User: The target is a GPW/gp25 family protein from Enterobacteriaceae.

Target sequence: MNGTNIRTGRRLAGVSHLRQSVEDILTTPVGTRVLRRDYGSQLPALVDNPQDEQTRMNILRETAGALARHEPRLLLIKVTVRYDGPGAFTLILEGKEKRTGQSLIQEVTVYGRNRQY

Starting minibinder: DDDEFEFDIRELLRMIREALRNGEFKRAKFYFEIFFVAGNDEEDLEKLMRLLEEFLREMRRRQ

The predicted pose of the binder on its target:
């Protein structure tokens, strides 16, 4: 278990696959995938909006919507938005994989689309 | 912290009821939007409808 790749670690890595999907959906700007143009979220576009109550509401609404559209294996339970300064926000997510009930707690930091070099 | 705006799906119906009773309709509208975006089943929808009926009944009794 505590080392390199073992069978028990692979079962725990099932949630790791879900975590990667969640992060990918939330950080991928909508319209950037050629074959899946609806894939992703509008969250990168919200990074440069004012950090006010209306933007927090929009962030939370889009987070729930994007995951419901693109990750049906996830039961999303709780989302909190944290601003740590301009140019990004962090989502603190609590959820479960629907089939197994395995818990997921995850932080996802979203940067604006124009922040990429 | 106290300034963070968040949601918790386990508490969503309670949060809607409280927002409606306190006249916080912008907040109630937000929770309704989360409720419908989150992909609820028929049982959750029935619970929401009962909550709304109870609220409207209470408003009528206050008249």
């Amino acid at each position: 278990m505590n080392g390199t790749n073992i069978r028990t670690g692979r079962r725990l890595a099932g949630v790791s696959h879900l975590r990667q999907s969640v992060e990918d959906i939330l950080t991928t700007p909508v319209g950037t995938r050629v074959l899946r143009r609806d894939y992703g979220s509008q969250l990168p576009a919200l990074v440069d909006n004012p950090q006010d109550e209306q933007t927090r509401m929009n962030i939370l609404r889009e987070t729930a919507g994007a995951l419901a559209r693109h990750e049906p294996r996830l039961l999303l339970i709780k989302v909190t938005v944290r601003y740590d300064g301009p140019g990004a926000f962090t989502l603190i997510l609590e959820g479960k994989e629907k089939r197994t009930g395995q818990s997921l707690i995850q932080e996802v930091t979203v940067y604006g689309r124009n922040r990429q070099y | 912290d106290d300034d963070e705006f968040e949601f918790d799906i386990r508490e969503l119906l309670r949060m809607i009821r409280e927002a409606l009773r306190n006249g916080e309709f912008k907040r109630a509208k937000f929770y309704f939007e989360i409720f419908f975006v989150a992909g609820n089943d028929e049982e959750d929808l029935e619970k929401l409808m009962r909550l709304l009926e109870e609220f409207l009944r209470e408003m009528r009794r206050r008249q």

Expert: All structures and binding outcomes here are computational predictions, and none has been measured.

User: Is there any binding penalty from D3→A/R27→L in the binder?

Expert: Yes, a penalty is predicted. Beforehand, the binder's loop residue D3 only grazes target R56, and R27, in its second helix, grazes target E53. The variant cannot be placed reliably, and such faint contacts do not explain the loss. The starting design remains the template, the best so far, on which the next replacements are made.

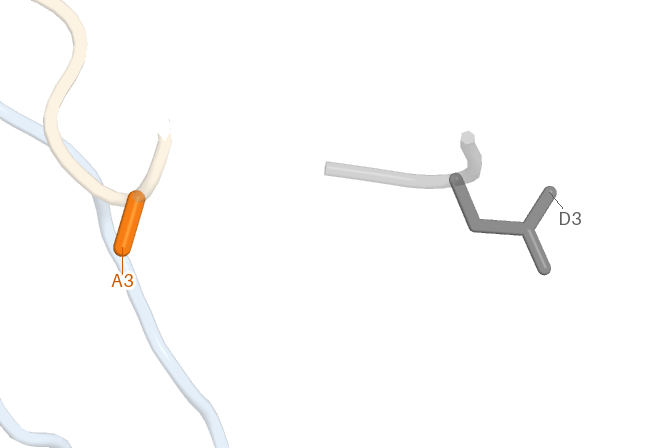
D3→A is overlaid on the earlier pose, with the old side chain gray and the new one orange; target residues, blue in close-ups, are too distant to appear. In every panel, a dashed line is a polar contact in that particular model; a bond that most other predictions lack is treated as absent in the text.

User: Is the interaction likely to be reinforced by D3→N/A38→V?

Expert: Yes, it is predicted to be greatly reinforced, and this design becomes the template. Where D3 brushed target R56, N3 makes two hydrogen bonds to the backbone of target Y83, one through its own backbone. In the second helix, V38 lightly touches target A64, whereas A38 had no steady partner. Binder E4 also gains packing against target R82, and binder F5 a backbone hydrogen bond with target V81. Longer strand pairing probably explains the gain, though neither replacement is tested alone.

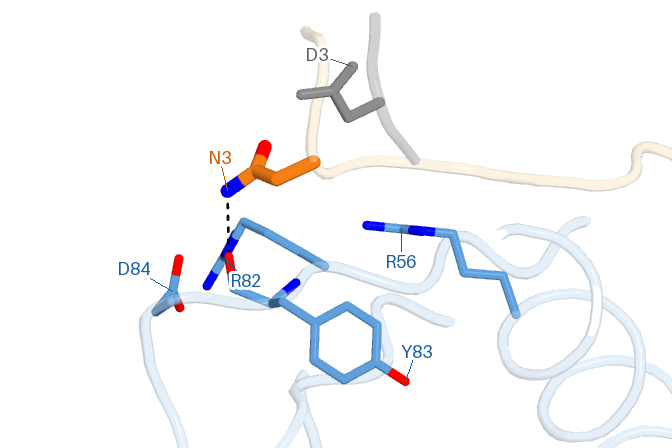
D3→N is shown near target R56, R82, Y83 and D84, with the old binder laid onto the new pose.

User: What does E33→Y/I34→Y do to binding?

Expert: It sharply weakens predicted binding. In the template, both helix residues rest against target R61, and E33 forms a salt bridge with it. With two tyrosines, no dependable binding arrangement emerges. The lost charge, the added bulk or both may be responsible.

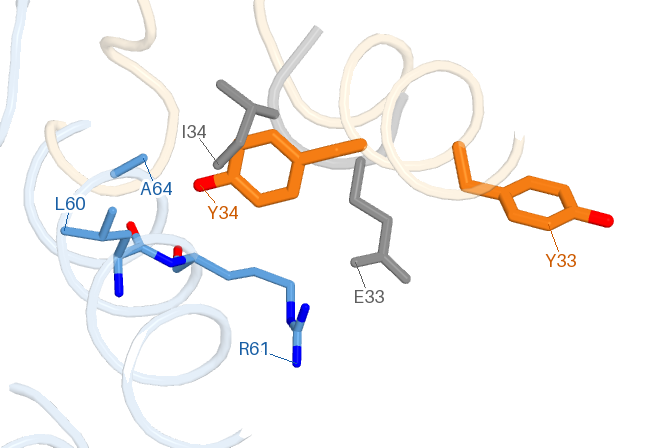
E33→Y/I34→Y is overlaid on the earlier pose beside target L60, R61 and A64.

User: Is E4→P/K26→E better, worse or the same as the template?

Expert: Far worse, by prediction. Strand residue E4 lies against target T80 and R82, while P4 only skims T80 and V81. Helix position 26 loosens its contact with target M57, and binder N3 loses both bonds to target Y83. Proline may distort the pairing strand, although the charge reversal could also contribute.

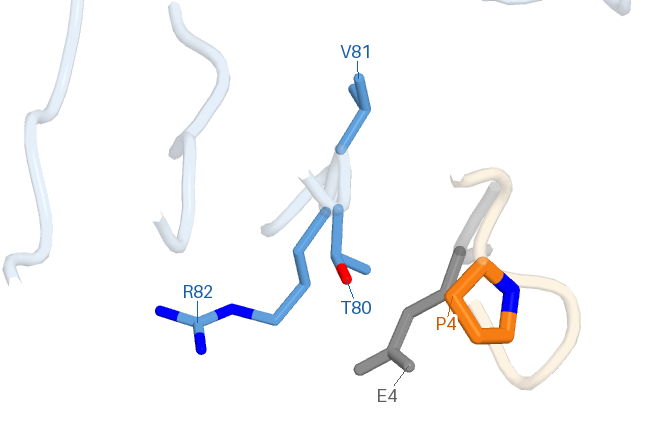
E4→P is shown with target T80, V81 and R82.

User: Any binding penalty from F5→L?

Expert: None; it is a predicted bonus, and L5 joins the template. Like phenylalanine, leucine reaches from the binder's strand to target helix residues R56, M57 and L60, and keeps the backbone bond to target V81. The unchanged contacts do not explain the gain, but a smaller hydrophobic side chain may fit more comfortably.

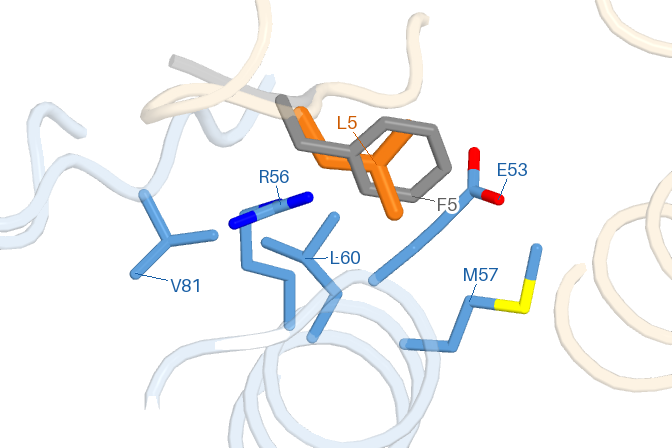
F5→L is shown among target E53, R56, M57, L60 and V81.

User: Is E6→L likely to reinforce the interaction?

Expert: No, it is expected to undermine it severely. Strand residue E6 forms a salt bridge with target K78, and both touches and hydrogen-bonds to target T80. The variant has no reliable placement. Leucine's side chain can make neither polar interaction, which is the likely reason.

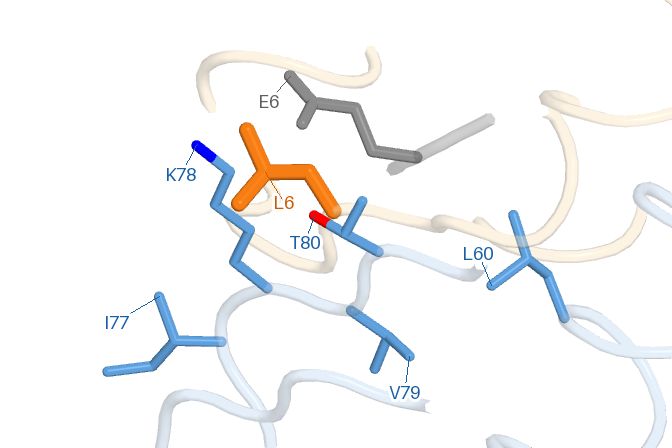
E6→L is overlaid on the earlier pose near target K78, V79 and T80.

User: What does E6→S/I9→K do to binding?

Expert: It greatly weakens modelled binding. S6 gives up glutamate's contacts with target K78 and T80 and merely brushes I77. Loop residue I9 held target I77 through packing and a backbone bond, but K9 has no steady partner. Binder N3 moves its backbone bond from target Y83 to V81, and binder E4 moves from target R82 to K78. This suggests that the strand slips out of register, pairing with a different stretch of the target.

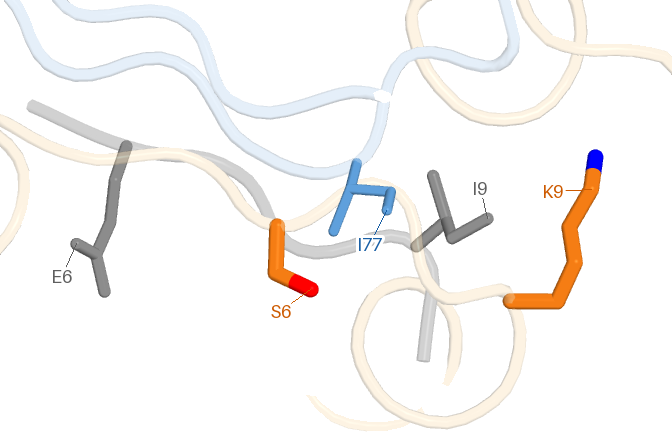
E6→S/I9→K is shown with target I77, the old binder laid onto the new pose.

User: Does F7→Y bind better, worse or the same as the template?

Expert: Much worse, in the prediction. Strand residue F7 nestles against target L60, A64 and V79 and pairs with the V79 backbone. Tyrosine adds only a hydroxyl, yet the binder's position becomes uncertain. This hydrophobic patch probably has neither room nor a partner for that polar group.

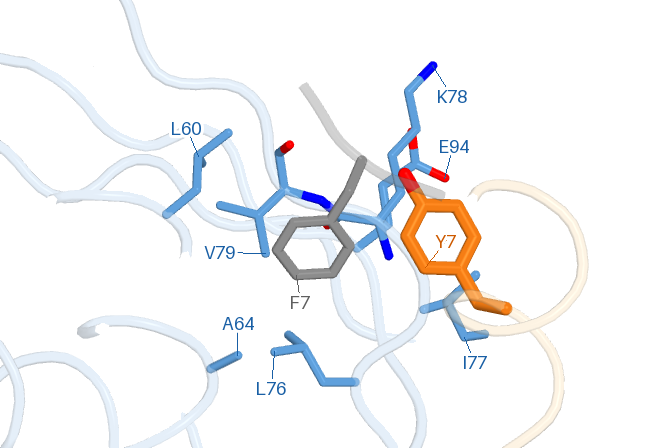
F7→Y is overlaid on the earlier pose among target L60, A64, L76 and V79.

User: Does N3→Q carry a binding penalty?

Expert: Yes, a large predicted one. N3's backbone bond to target Y83 gives way to glancing contacts with target Q51, R56 and Y83. Binder D2 also loses its backbone hydrogen bond to target R56, and binder K26 its contact with target M57. Glutamine keeps the amide but is one carbon longer, so length seems to matter in this loop.

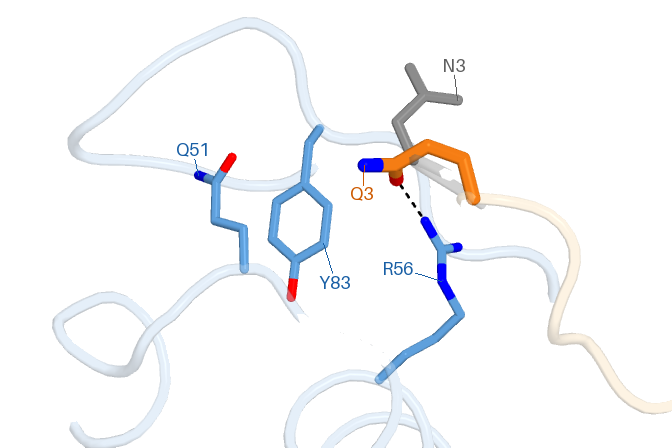
N3→Q is shown with target Q51, R56 and Y83.

User: Is the interaction likely to be reinforced by I34→F?

Expert: No, it is predicted to be badly undermined. Helix residue I34 leans on target R61, and with phenylalanine no convincing complex forms. The earlier design containing Y34 fared similarly, suggesting that an aromatic ring is too bulky here.

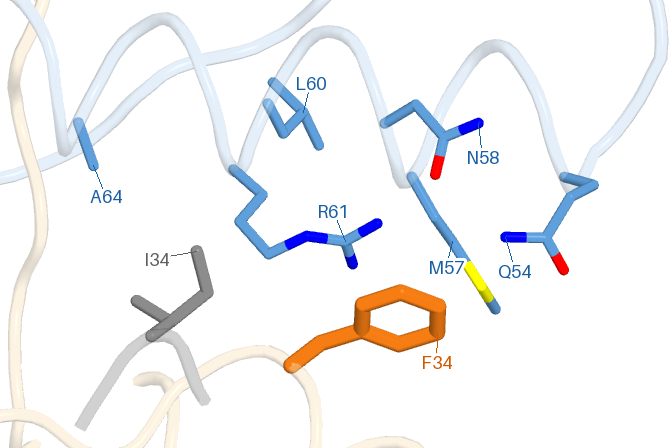
I34→F is overlaid on the earlier pose near target M57, L60, R61 and A64.

User: What does D8→W/F30→I do to binding?

Expert: It weakens computed binding considerably. Strand residue D8 sits against target K78, while helix residue F30 covers target M57 and L60. The variant cannot be positioned with confidence. It removes an acid beside a lysine and shrinks a hydrophobic contact, and either could be costly.

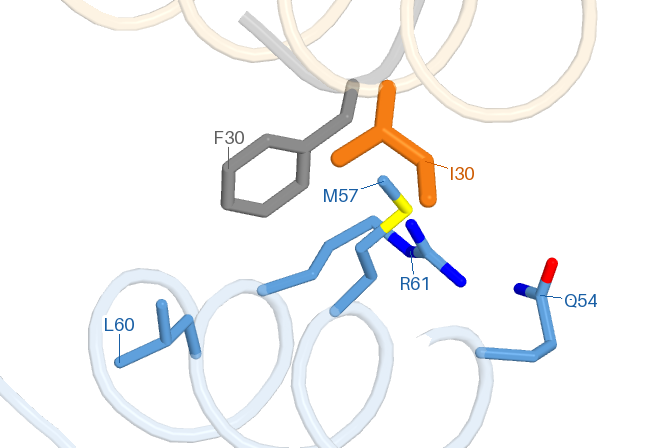
F30→I is overlaid on the earlier pose beside target Q54, M57, L60 and R61.

User: Is I9→M better, worse or the same as the template?

Expert: Worse, as modelled. M9 retains both the packing and the backbone bond with target I77, and binder F7 even gains contact with target L76. The contacts do not account for the decline, though branched isoleucine may steady the loop better than flexible methionine.

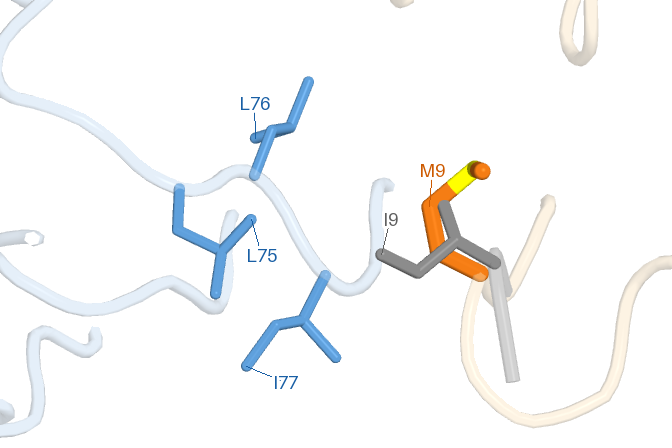
I9→M is shown with target L75, L76 and I77.

User: Any binding penalty from E4→A/E33→R?

Expert: Yes, a heavy one is predicted. In the template, E4 lies against target R82 and E33 pairs with target R61; the variant has no trustworthy placement. Both acids beside these arginines disappear, and R33 could repel R61. Charge mismatch is plausible, but the two effects cannot be separated.

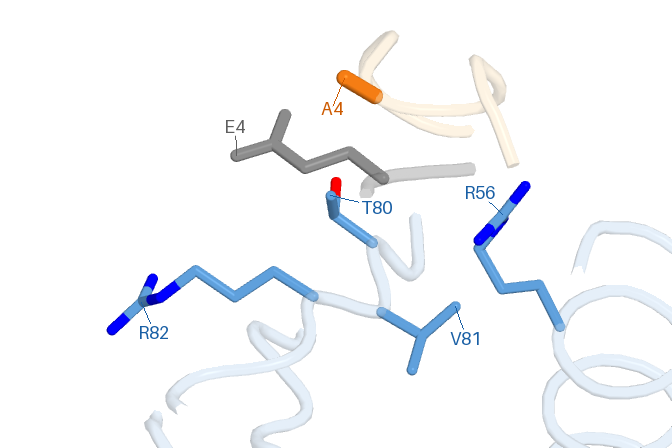
E4→A is overlaid on the earlier pose near target R56, T80, V81 and R82.

User: Is R10→G/L52→R likely to reinforce the interaction?

Expert: No, it is expected to undermine it greatly. Loop residue R10 rests on target I77, while L52, in the binder's third helix, has no steady target contact. The variant's binding geometry is unresolved. Glycine removes a contacting side chain and may loosen the loop, while R52 might disturb the binder's own fold.

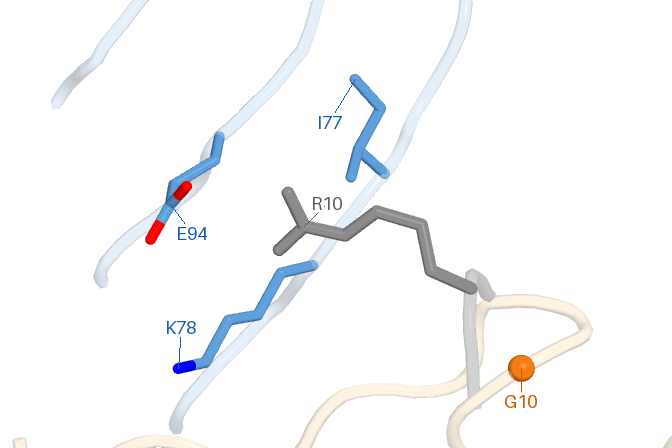
R10→G is overlaid on the earlier pose beside target I77, K78 and E94.

User: What does D8→S/R27→M do to binding?

Expert: It markedly weakens predicted binding. Binder D8 contacts target K78, and in this template R27 forms a salt bridge with target E53. With both charges removed, no reliable complex emerges. Both designs replacing D8 do poorly, hinting that the acid matters, though neither isolates it.

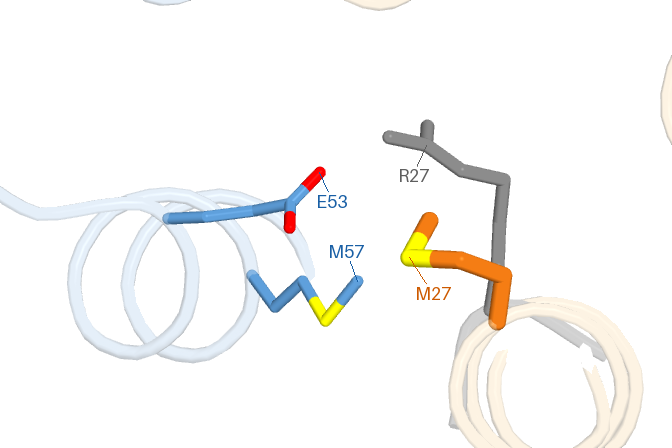
R27→M is overlaid on the earlier pose with target E53 and M57.

User: Is N3→P/E4→Y better, worse or the same as the template?

Expert: Worse, according to the prediction. Y4 keeps the contact with target R82 and adds T80, but P3 loses the backbone bond to target Y83 and only skims V81, R82 and Y83. Proline restricts the backbone and lacks an amide hydrogen, so it may pair poorly here; tyrosine's own effect is unknown.

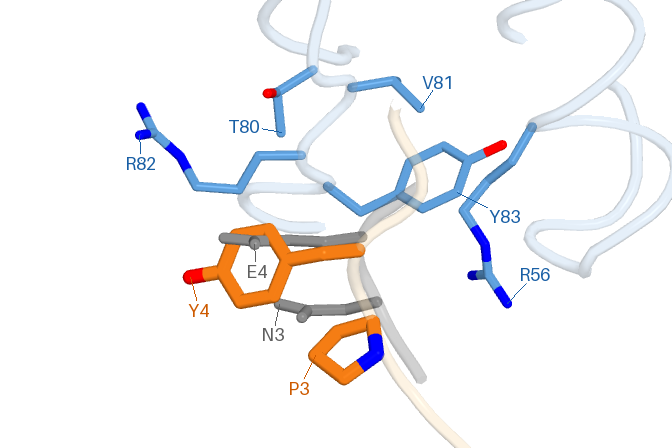
N3→P/E4→Y is shown with target T80, V81, R82 and Y83.

User: Is there a binding penalty from D2→P/V37→I?

Expert: None; the prediction is a bonus, and this design becomes the template. P2 keeps the loop's backbone hydrogen bond to target R56, and helix residue I37 sits against target A64 as valine did. Binder R27 gains contact with target M57. Proline may stiffen the loop, or isoleucine may fill more space beside the small alanine, but neither can be credited alone.

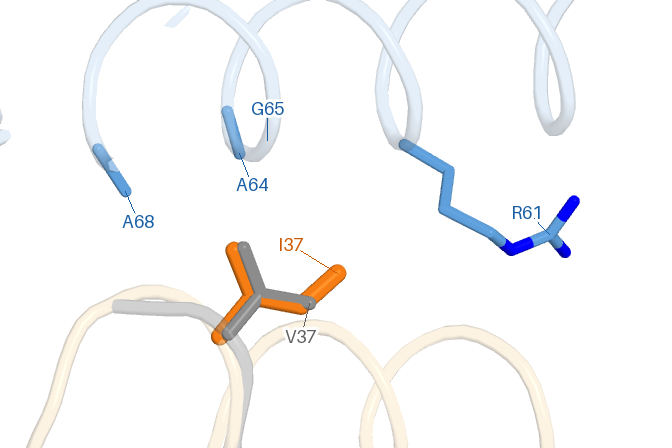
V37→I is shown with target R61, A64, G65 and A68.

User: Is the interaction likely to be reinforced by E6→D?

Expert: No, it is predicted to be undermined. D6 still touches target T80 but loses the hydrogen bond to it and the salt bridge with target K78. Binder N3 and L5 also lose their backbone bonds to target Y83 and V81, and binder E4 leaves target R82. Since the charge is unchanged, glutamate's extra reach appears important.

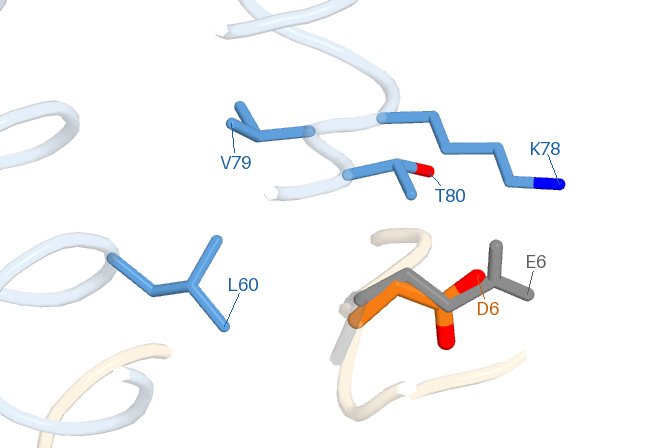
E6→D is shown with target L60, K78, V79 and T80.

User: What does E24→R/R27→L do to binding?

Expert: Nothing notable; predicted binding holds about steady, so the template is kept. L27 preserves the contact with target M57 but loses the salt bridge to target E53. Loop position 24, previously without a steady partner, takes over that bridge as arginine, so the replacements may offset each other.

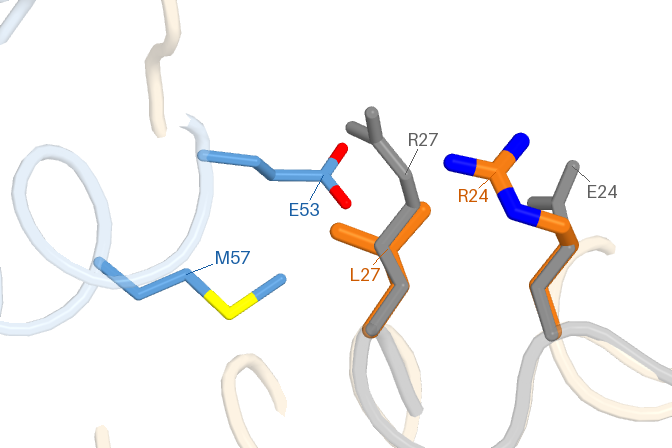
E24→R/R27→L is shown with target E53 and M57.

User: Which design is best overall?

Expert: The one carrying D2→P/D3→N/F5→L/V37→I/A38→V. It is predicted to bind far better than the start, with a confidently modelled interface.

Final sequence: DPNELEFDIRELLRMIREALRNGEFKRAKFYFEIFFIVGNDEEDLEKLMRLLEEFLREMRRRQ

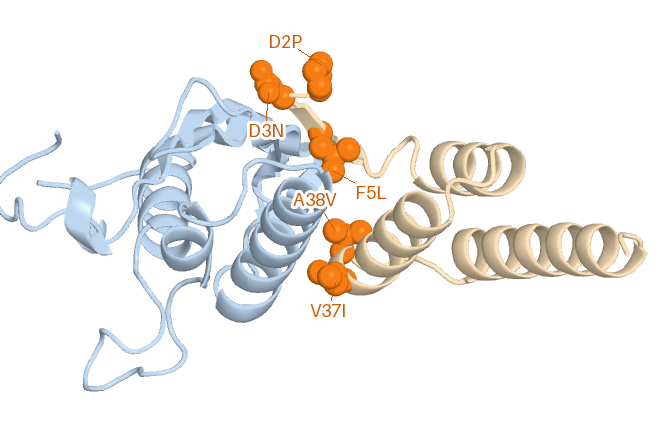
The whole final complex shows the target in pale blue and the binder in pale orange, with side chains that differ from the start as orange spheres.

User: What does this target want from a binder?

Expert: The predictions favor a binder that pairs along the target's strand, with backbone bonds from binder positions 3, 5, 7 and 9 to target Y83, V81, V79 and I77, respectively. They prefer asparagine at 3, leucine at 5 and phenylalanine at 7, the last two against the hydrophobic surface around target L60, and isoleucine at 9. Position 6 does best with glutamate, long enough to engage target K78 and T80. Acids at 4 and 8, beside target R82 and K78, look useful, though that evidence comes from paired replacements.

On the binder's second helix, the favored design sets F30 against target M57 and L60, E33 against target R61, and I37 against target A64. An arginine for target E53 can apparently come from binder position 27 or loop position 24.

The predictions argue against aromatic bulk at binder position 34 and, less directly, against proline at 3 or 4 and losing the acid at 33. They also disfavor the seemingly mild N3→Q, E6→D, F7→Y and I9→M, which suggests that along this strand a side chain's length and shape matter as well as its chemical class.